# An antibody Fv against the strand and helices of toxin RelG

The surface of toxin RelG covered by this antibody Fv was formed by a strand near the N-terminus and the helices that follow it. Hydrophobic side chains lay at its centre, with polar and charged ones around the rim.

Target sequence: MYKIIFTQRALKDWEKLSRENQNRIAKKLKEYAEEPLKYARKLINPKIGTYRFRIGDYRVIFDVNGENIVILRIGHRKEIYK

Starting design: VH: EVQLVESGGGLIQPGGSLRLSCAASGFTFEFTAMSWVRQAPGKGLEWVSVIVADFGIQYADSVKGRFTISRDNSKNTLYLQMSSLRAEDTAVYYCARGRSGTMYYWGQGTMVTVSS VL: DIQMTQSPFTLSASVGDRVTITCRASQSIGNELNWYQQKPGKAPKLLIYAASSLQSGVPSRFSGSESGTDFTLTISSLQPEDFATYYCQQLYNTQRTFGQGTKVEIK

Backbone model:
């Protein structure tokens, strides 16, 4: 039901990922997008976004706008909050 | 060598439908960002749509609800299904492979003419 | 929405001239701007990305710069093969808006 939209920054993040991580993250994003708030955690300090998904060691930071999941950042947990 | 070859253009009446194809080779097609860009005769470039992997889809406002971008990764082919065509959709349609929105590789284009 | 205003619309110059083309964004876009060259009947070709980075294989006479929301493409010494139309494109948001183009004509 929800549509996934990449911001320009998220697109840059996506393209730096290995093929293996792209495949894994794509599978989980499709699953989570069916019920995004069920799988999301709200960020306490929303400096870089409102919500996150956790996919292994990777994080997907996003906002919700209507029926859109607007991806803001994708990256490894050690690097994404910097 | 990266190659992008568009096809499926032609003459169509207003309100008609047409499907464009873009055959891609020379790179790993899956999970890439692919775009359609059009150029009306004698006019500038206009971005039309992008697809990132098989799910990150966006459209220009001028085509929303009328055009559908899709891809078939098993055939390394990008598609643009156009419907409810208007005279102002008359253009050469390019497919482009981007990296972070920068379009490094372009096809040679296919002409779509929408005329009574 | 981000508008990209490109000027001049048409420019006539002689071989050897220094040519400048400007593109103004309606808001701050950082360095998220590309320049493309298009010759008649051909697809566009990337010249400059990230406002000032020269794409591989592009002659060094091409350069890009930025100041605030103003972006400039410079050809330091115009050559006969530089007769073309030049487009800027913002990549700050997903609109990916192109400027309207500048046609460079050789006198």
């Amino acid at each position: 039901m929800y549509k996934i939209i990449f911001t320009q920054r998220a697109l840059k993040d996506w393209e730096k990922l290995s093929r293996e991580n792209q495949n894994r993250i794509a599978k989980k994003l499709k699953e989570y997008a069916e019920e995004p708030l069920k799988y999301a955690r709200k960020l306490i300090n929303p400096k870089i976004g409102t919500y996150r998904f956790r996919i292994g060691d990777y994080r997907v930071i996003f906002d919700v706008n209507g029926e859109n999941i607007v991806i803001l950042r994708i990256g490894h947990r050690k690097e994404i909050y910097k | 060598e990266v190659q992008l070859v568009e096809s499926g253009g032609g003459l169509i009446q207003p309100g008609g439908s047409l499907r464009l194809s873009c055959a891609a080779s020379g790179f790993t097609f899956e999970f890439t960002a692919m775009s359609w860009v059009r150029q009306a005769p004698g006019k500038g470039l206009e971005w039309v749509s992008v697809i990132v992997a098989d799910f990150g889809i966006q459209y220009a406002d001028s085509v929303k609800g009328r055009f559908t971008i899709s891809r078939d990764n098993s055939k390394n082919t990008l598609y643009l299904q156009m419907s409810s065509l208007r005279a102002e959709d008359t253009a050469v349609y390019y497919c482009a492979r981007g990296r972070s929105g920068t379009m490094y590789y372009w096809g040679q284009g296919t002409m779509v003419t929408v005329s009574s | 929405d981000i508008q990209m205003t490109q000027s001049p619309f048409t420019l006539s110059a002689s071989v050897g001239d220094r040519v400048t083309i400007t593109c103004r964004a309606s808001q701050s876009i950082g360095n998220e701007l590309n320049w493309y060259q298009q010759k008649p009947g051909k697809a566009p070709k990337l010249l400059i990305y990230a406002a000032s980075s020269l794409q591989s294989g592009v002659p060094s006479r091409f350069s890009g710069s930025e100041s605030g929301t103003d972006f400039t493409l410079t050809i330091s010494s115009l050559q006969p093969e530089d007769f073309a139309t030049y487009y800027c494109q913002q990549l700050y948001n997903t609109q990916r808006t192109f400027g309207q183009g500048t046609k460079v004509e050789i006198k």

The structures and outcomes described here are predictions from a structural model and have not been verified by experiment. Residues are numbered sequentially along each chain, without an antibody numbering scheme. Each round introduced mutations into the reference, the best design up to that point, which at first was the starting design.

## 1. Light-chain L91K+T94D

Both positions lay in CDR-L3, where light-chain L91 grazed target Q8 and light-chain T94 grazed target F6 and Q8. The pair of mutations produced a large predicted loss. The variant could not be placed reliably on the target, so its contacts were unknown. Charges may have been costly here, since an interface that strips water from a charged group must offer a partner in return.

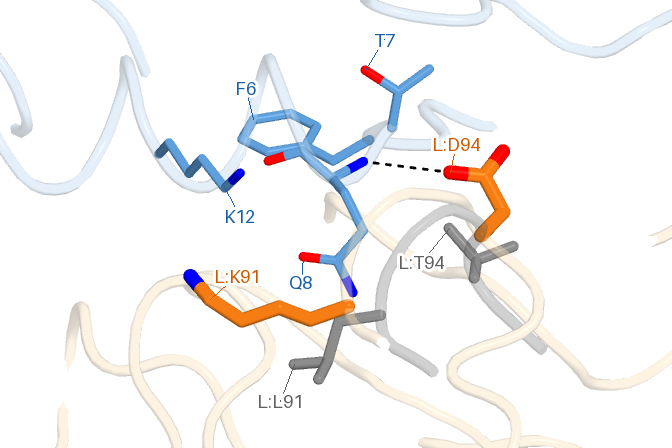
Light-chain L91K and T94D near target F6, T7, Q8 and K12, with old side chains in gray, new ones in orange and target residues in blue. Here and below, any dashes link polar atoms that lie close in one sampled model; the text follows the consensus of the predictions, so the two can differ.

## 2. Heavy-chain F55W + light-chain R96Q

Heavy-chain F55, in CDR-H2, rested against target I4, F6, A26, L29 and K30, while light-chain R96, in CDR-L3, only brushed target Q8 and L11. The variant was expected to be a much weaker binder, and no dependable binding geometry emerged. Tryptophan may have been too large for the hollow between strand and helix, although removing the arginine could also have mattered.

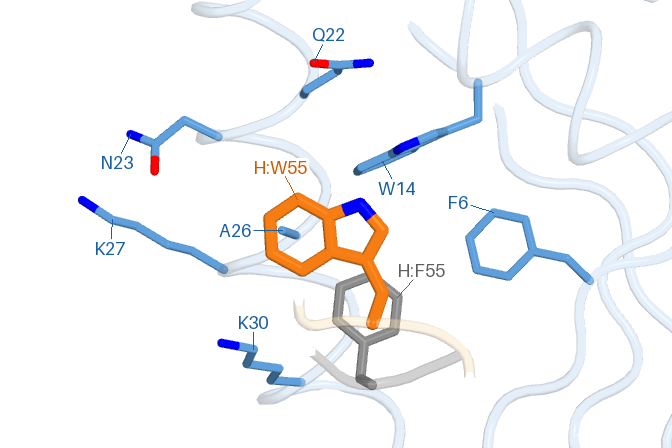
Heavy-chain F55W, laid onto the reference pose, with target F6, W14, Q22, N23, A26, K27 and K30.

## 3. Heavy-chain I57F + light-chain L91H

Heavy-chain I57 of CDR-H2 lay lightly against target I4 and I5, and light-chain L91 skimmed target Q8. Placing aromatic rings at both positions was predicted to be strongly deleterious. The arrangement of the complex became uncertain, and the sparse original contacts did not explain why.

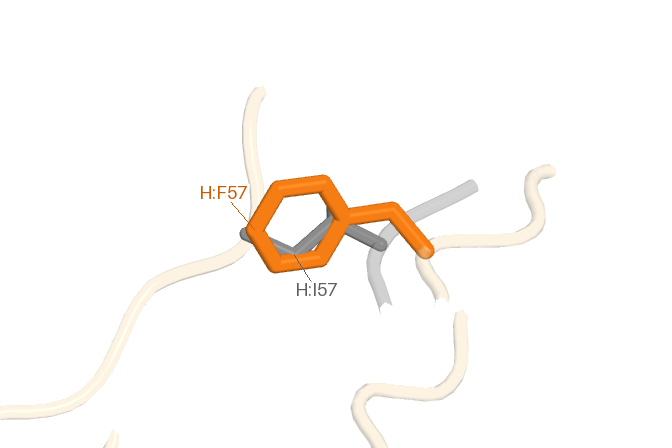
Close-up of heavy-chain I57F, with no target residue near enough to be drawn.

## 4. Heavy-chain G56L+G98E

Heavy-chain G56, in CDR-H2, just reached target I4 and F6, and heavy-chain G98, in CDR-H3, just reached target E15. This variant underperformed badly in silico and had no trustworthy pose. Leucine might have crowded the strand, or the new glutamate might have been repelled by target E15.

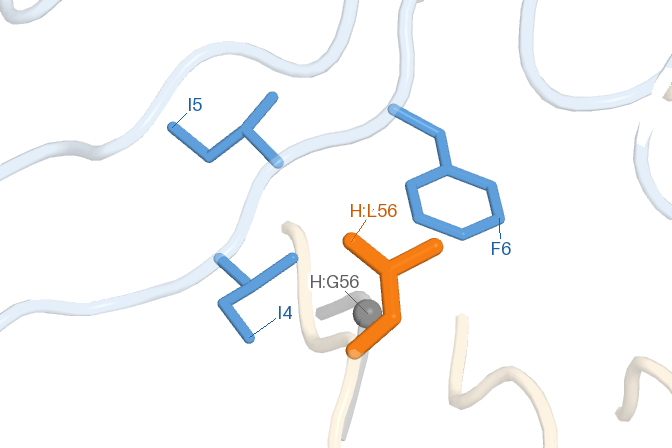
Heavy-chain G56L beside target I4, I5 and F6.

## 5. Heavy-chain T28I+F31L

In CDR-H1, heavy-chain T28 leaned on target R19. Heavy-chain F31 lay against target W14, R19, Q22 and N23, and its backbone formed a hydrogen bond with W14. The result was a predicted loss, milder than the preceding ones, though again without a settled pose. Leucine lacks the flat face with which phenylalanine meets tryptophan and arginine, and isoleucine lacks the hydroxyl of threonine. Either difference could have contributed.

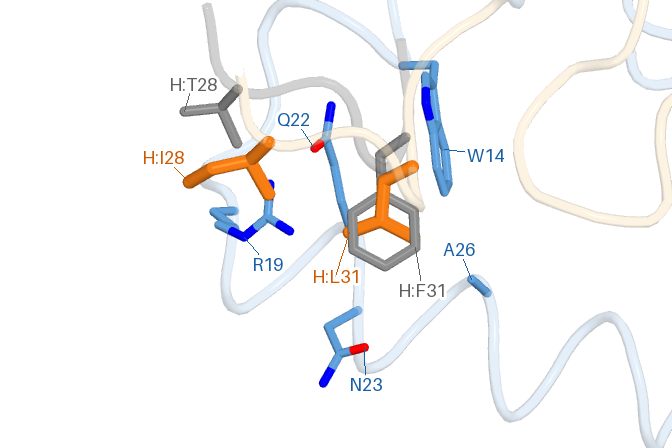
Heavy-chain T28I and F31L with target W14, R19, Q22, N23 and A26.

## 6. Heavy-chain F55G+G56A

These neighbouring mutations replaced heavy-chain F55, which spanned the target from I4 and F6 to A26, L29 and K30, and heavy-chain G56, which hardly met I4 and F6. They were predicted to be highly deleterious, and the binder's position was left in doubt. Removing the side chain at heavy-chain 55 plausibly left the hydrophobic hollow uncovered and made the loop more flexible.

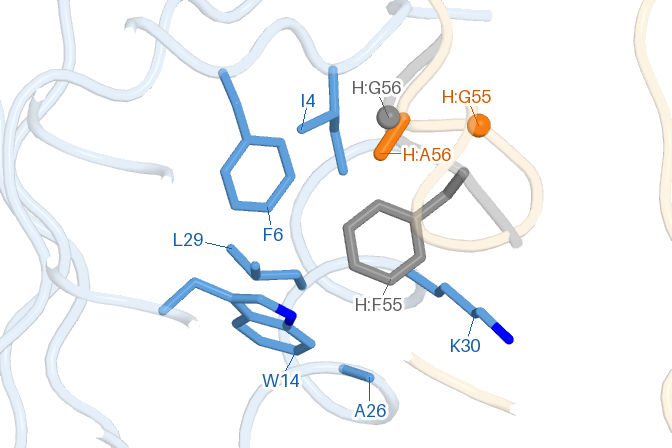
Heavy-chain F55G and G56A, laid onto the reference pose, with target I4, F6, W14, A26, L29 and K30.

## 7. Heavy-chain G101A + light-chain Y92F

Heavy-chain G101 in CDR-H3 made marginal contact with target L11, as did light-chain Y92 in CDR-L3 with target Q8. The combination was predicted to be neutral and was not carried forward. The alanine still only grazed L11, and the phenylalanine had no consistent contact with the target. Neither the added methyl group nor the deleted hydroxyl appeared to matter much at these peripheral sites.

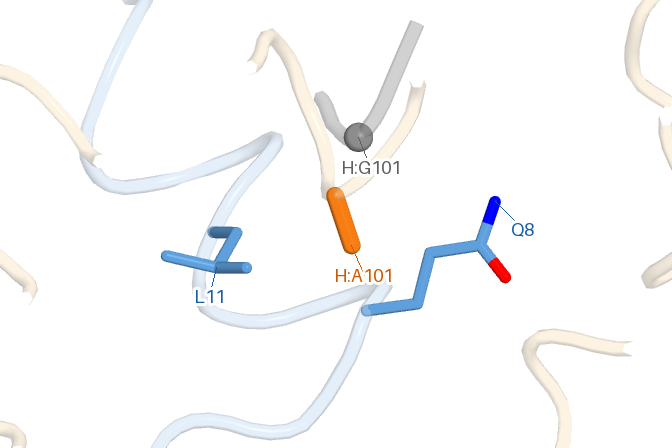
Heavy-chain G101A near target Q8 and L11.

## 8. Heavy-chain G56A + light-chain L91A

Heavy-chain G56 offered little to target I4 and F6, and light-chain L91 little to target Q8. With alanine at both positions, the variant outperformed the reference in silico and replaced it.

Heavy-chain A56 now packed against I4 and F6, the backbone of light-chain A91 formed a hydrogen bond with Q8, and the unchanged heavy-chain A53 came to rest on target W14. A methyl group seemed to fill a small gap over the strand, while a shorter side chain may have let CDR-L3 approach Q8. The individual contributions could not be separated, but the presence of G56A here pointed to F55G as the likelier culprit in round 6.

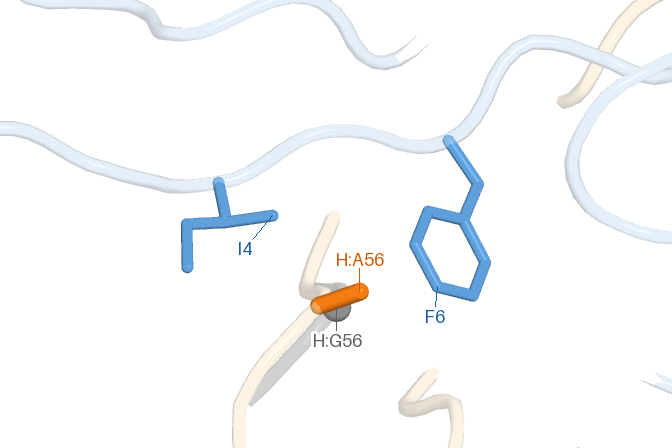
Heavy-chain G56A with target I4 and F6.

## 9. Heavy-chain F55W+R99M

In the new reference, heavy-chain F55 touched target W14 as well as I4, F6, A26, L29 and K30. Heavy-chain R99, in CDR-H3, only skirted target E15. A large predicted loss followed, with no reliable model of the complex. F55W had now fared poorly with two different partners, which strengthened the suspicion of crowding. Methionine also removed a positive charge near E15.

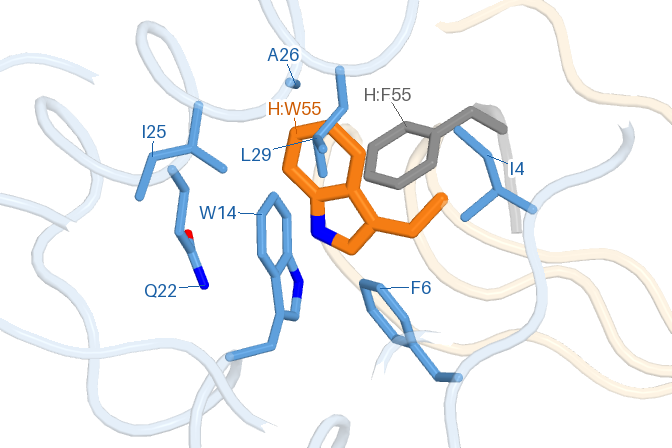
Heavy-chain F55W, laid onto the reference pose, with target I4, F6, W14, Q22, I25, A26 and L29.

## 10. Heavy-chain D54E+R99Y

Heavy-chain D54, in CDR-H2, lay against target K30 and formed a salt bridge with it, whereas heavy-chain R99 had only slight contact with target E15. The variant was expected to bind far more weakly, and its placement was unresolved. Glutamate kept the negative charge, but its extra methylene may have spoiled the geometry of the bridge. Tyrosine, like methionine, offered no charge to complement E15.

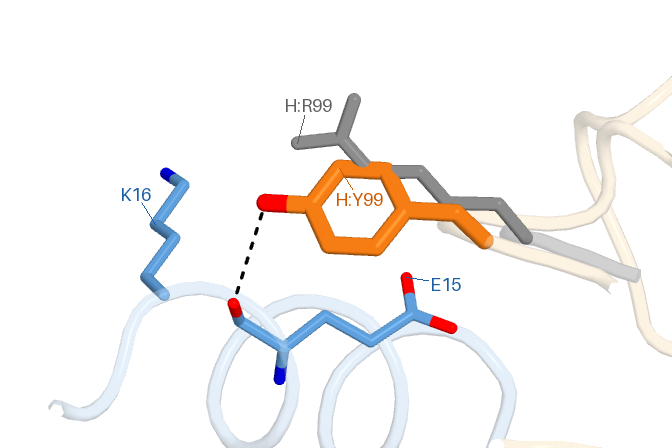
Heavy-chain R99Y near target E15 and K16.

## 11. Heavy-chain D54V+S100G

Heavy-chain D54 was the salt-bridge partner of target K30. Heavy-chain S100, in CDR-H3, rested on target K12 and formed hydrogen bonds through its backbone to Q8 and E15, and through its side chain to E15. The mutations were predicted to be severely deleterious, leaving no credible pose. Valine could not pair with lysine, and glycine may have loosened the backbone that held Q8 and E15.

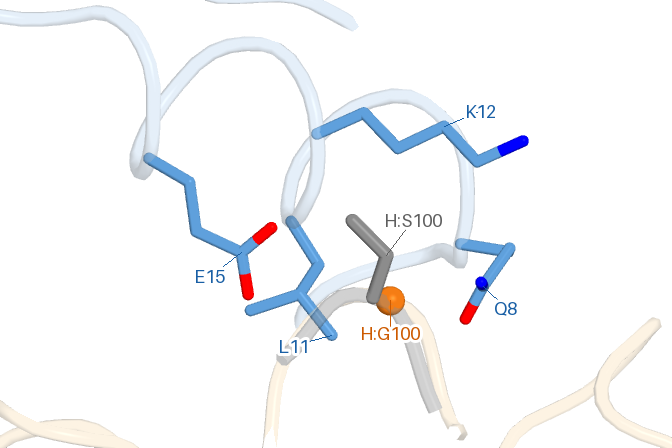
Heavy-chain S100G, laid onto the reference pose, with target Q8, L11, K12 and E15.

## 12. Heavy-chain F55V+Q58N + light-chain A91V

Heavy-chain F55 occupied its hollow between strand and helices, heavy-chain Q58 of CDR-H2 lay on target I5, and the backbone of light-chain A91 bonded to target Q8. The three mutations gave a predicted gain, and the variant became the reference.

Heavy-chain V55 touched a smaller area, at target L29 and K30. Heavy-chain N58 retained I5, and light-chain V91 retained the hydrogen bond to Q8. These contacts did not account for the gain, and no mutation could be credited alone. Still, an aromatic ring was evidently dispensable at heavy-chain 55, where valine perhaps supplied hydrophobic cover that glycine lacked without the bulk of tryptophan.

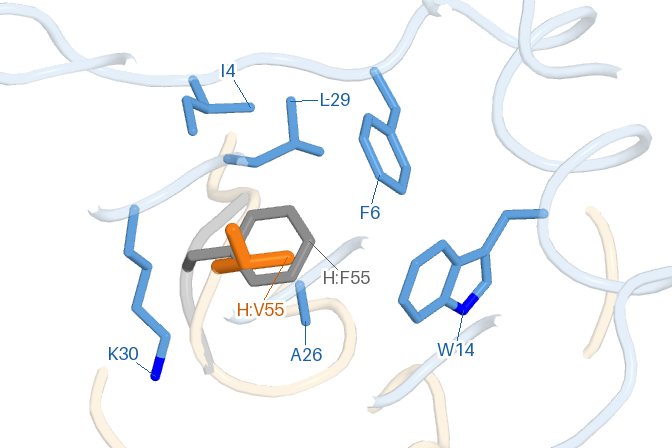
Heavy-chain F55V with target I4, F6, W14, A26, L29 and K30.

## 13. Heavy-chain T28N+R99W

Heavy-chain T28 still leaned on target R19, and heavy-chain R99 now packed against target E15 and formed a hydrogen bond with its backbone. The variant fell far below the reference in silico and could not be positioned with confidence. Every replacement of R99 had accompanied a large predicted loss, suggesting a role for its charge or hydrogen bonding. Each had come with another mutation, however, and T28 had also been changed in round 5.

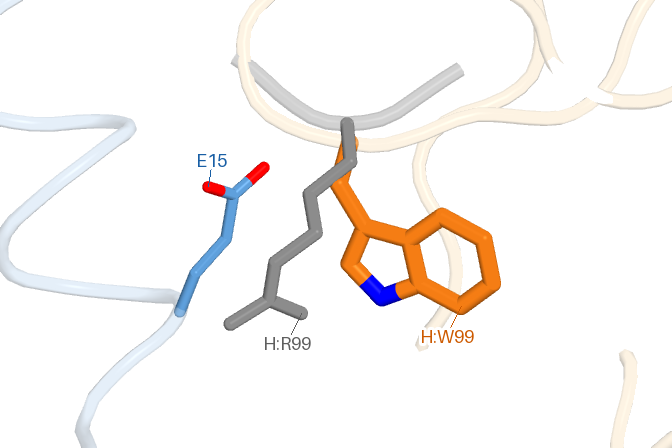
Heavy-chain R99W beside target E15.

## 14. Heavy-chain A56I + light-chain Y92Q+N93E

Heavy-chain A56 sat against target I4 and F6, while light-chain Y92 and N93 in CDR-L3 both grazed target Q8. The variant was expected to be a much weaker binder.

Heavy-chain I56 reached target I5 in addition to I4 and F6. Light-chain Q92 still grazed Q8, light-chain E93 had no persistent contact, and light-chain E32 and R96 gained hydrogen bonds to Q8. However, heavy-chain N58 lost its contact with I5, and light-chain T94 lost one with target T7. Isoleucine may have wedged the binder away from the strand, consistent with the result for leucine in round 4, although the light-chain mutations could have shared the blame.

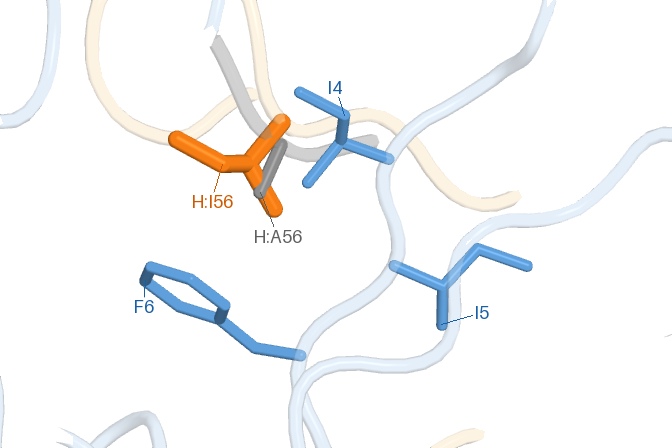
Heavy-chain A56I with target I4, I5 and F6.

## 15. Heavy-chain G98L + light-chain Q55R

Neither heavy-chain G98 in CDR-H3 nor light-chain Q55 in CDR-L2 maintained contact with the target in this reference. The pair was predicted to be beneficial and was carried forward.

Heavy-chain L98 lightly touched target L11 and E15, while light-chain R55 stayed out of contact. Light-chain V91 exchanged its hydrogen bond to target Q8 for packing, and light-chain T94 settled on target I5. Heavy-chain R99 lost its packing against E15, and heavy-chain S100 its side-chain hydrogen bond to that residue. This mixed exchange did not clearly explain the gain. Leucine may have helped seat CDR-H3 without the charge repulsion suspected for glutamate in round 4.

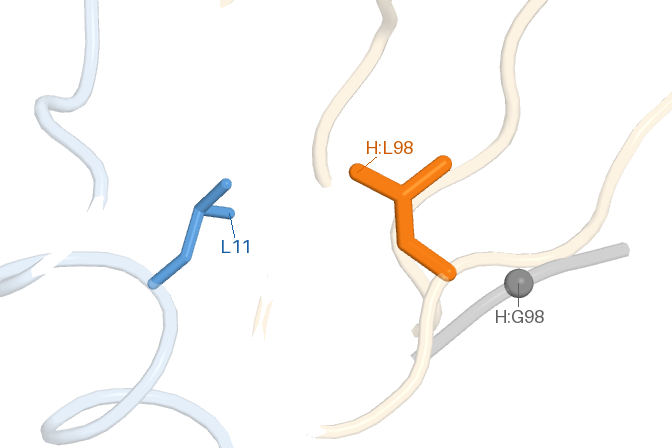
Heavy-chain G98L near target L11.

## The final design and the preferences of RelG

The best design was that of round 15, carrying heavy-chain F55V+G56A+Q58N+G98L and light-chain Q55R+L91V. It far outperformed the starting design in silico, and its interface was modelled with confidence.

Final design: VH: EVQLVESGGGLIQPGGSLRLSCAASGFTFEFTAMSWVRQAPGKGLEWVSVIVADVAINYADSVKGRFTISRDNSKNTLYLQMSSLRAEDTAVYYCARLRSGTMYYWGQGTMVTVSS VL: DIQMTQSPFTLSASVGDRVTITCRASQSIGNELNWYQQKPGKAPKLLIYAASSLRSGVPSRFSGSESGTDFTLTISSLQPEDFATYYCQQVYNTQRTFGQGTKVEIK

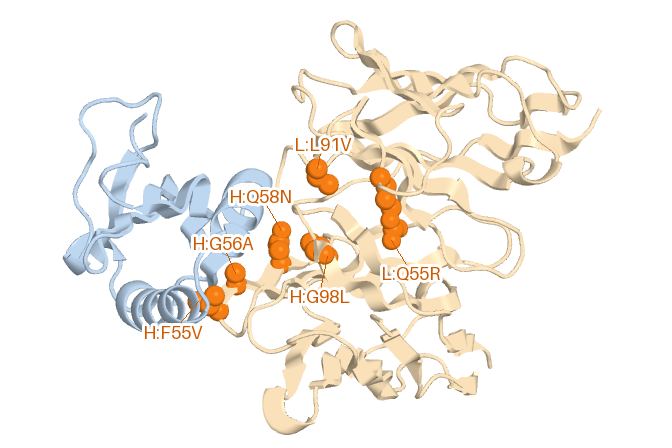
The whole final complex, with the target in pale blue, the binder in pale orange and side chains that differ from the start as orange spheres.

The predictions favored compact hydrophobic side chains over the centre of the site. Heavy-chain A33, V52 and A53 together covered target F6, L11 and W14, heavy-chain V55 met A26, L29 and K30, and heavy-chain A56 fitted over I4 and F6. Along the strand, heavy-chain I57 formed a backbone-to-backbone hydrogen bond with target I4, while heavy-chain N58 and light-chain T94 lay on I5.

At the rim, the favored designs kept an aromatic heavy-chain F31 against target W14, R19, Q22 and N23, the hydroxyl-bearing heavy-chain T28 at R19, and the short, acidic heavy-chain D54 at K30. They also kept heavy-chain R99 and S100, the latter bonding through its backbone to target Q8 and E15. Q8 was further held by light-chain E32, a small nonpolar residue at light-chain 91, and a hydrogen bond from light-chain R96.

With the caution that mutations were always tested in combination, the predictions disfavored tryptophan or glycine at heavy-chain 55, anything larger than alanine at heavy-chain 56, acid at heavy-chain 98, and replacement of heavy-chain D54, R99 or S100. They likewise disfavored histidine or new charges in the part of CDR-L3 facing the target. Close fit appeared to count for more than added bulk.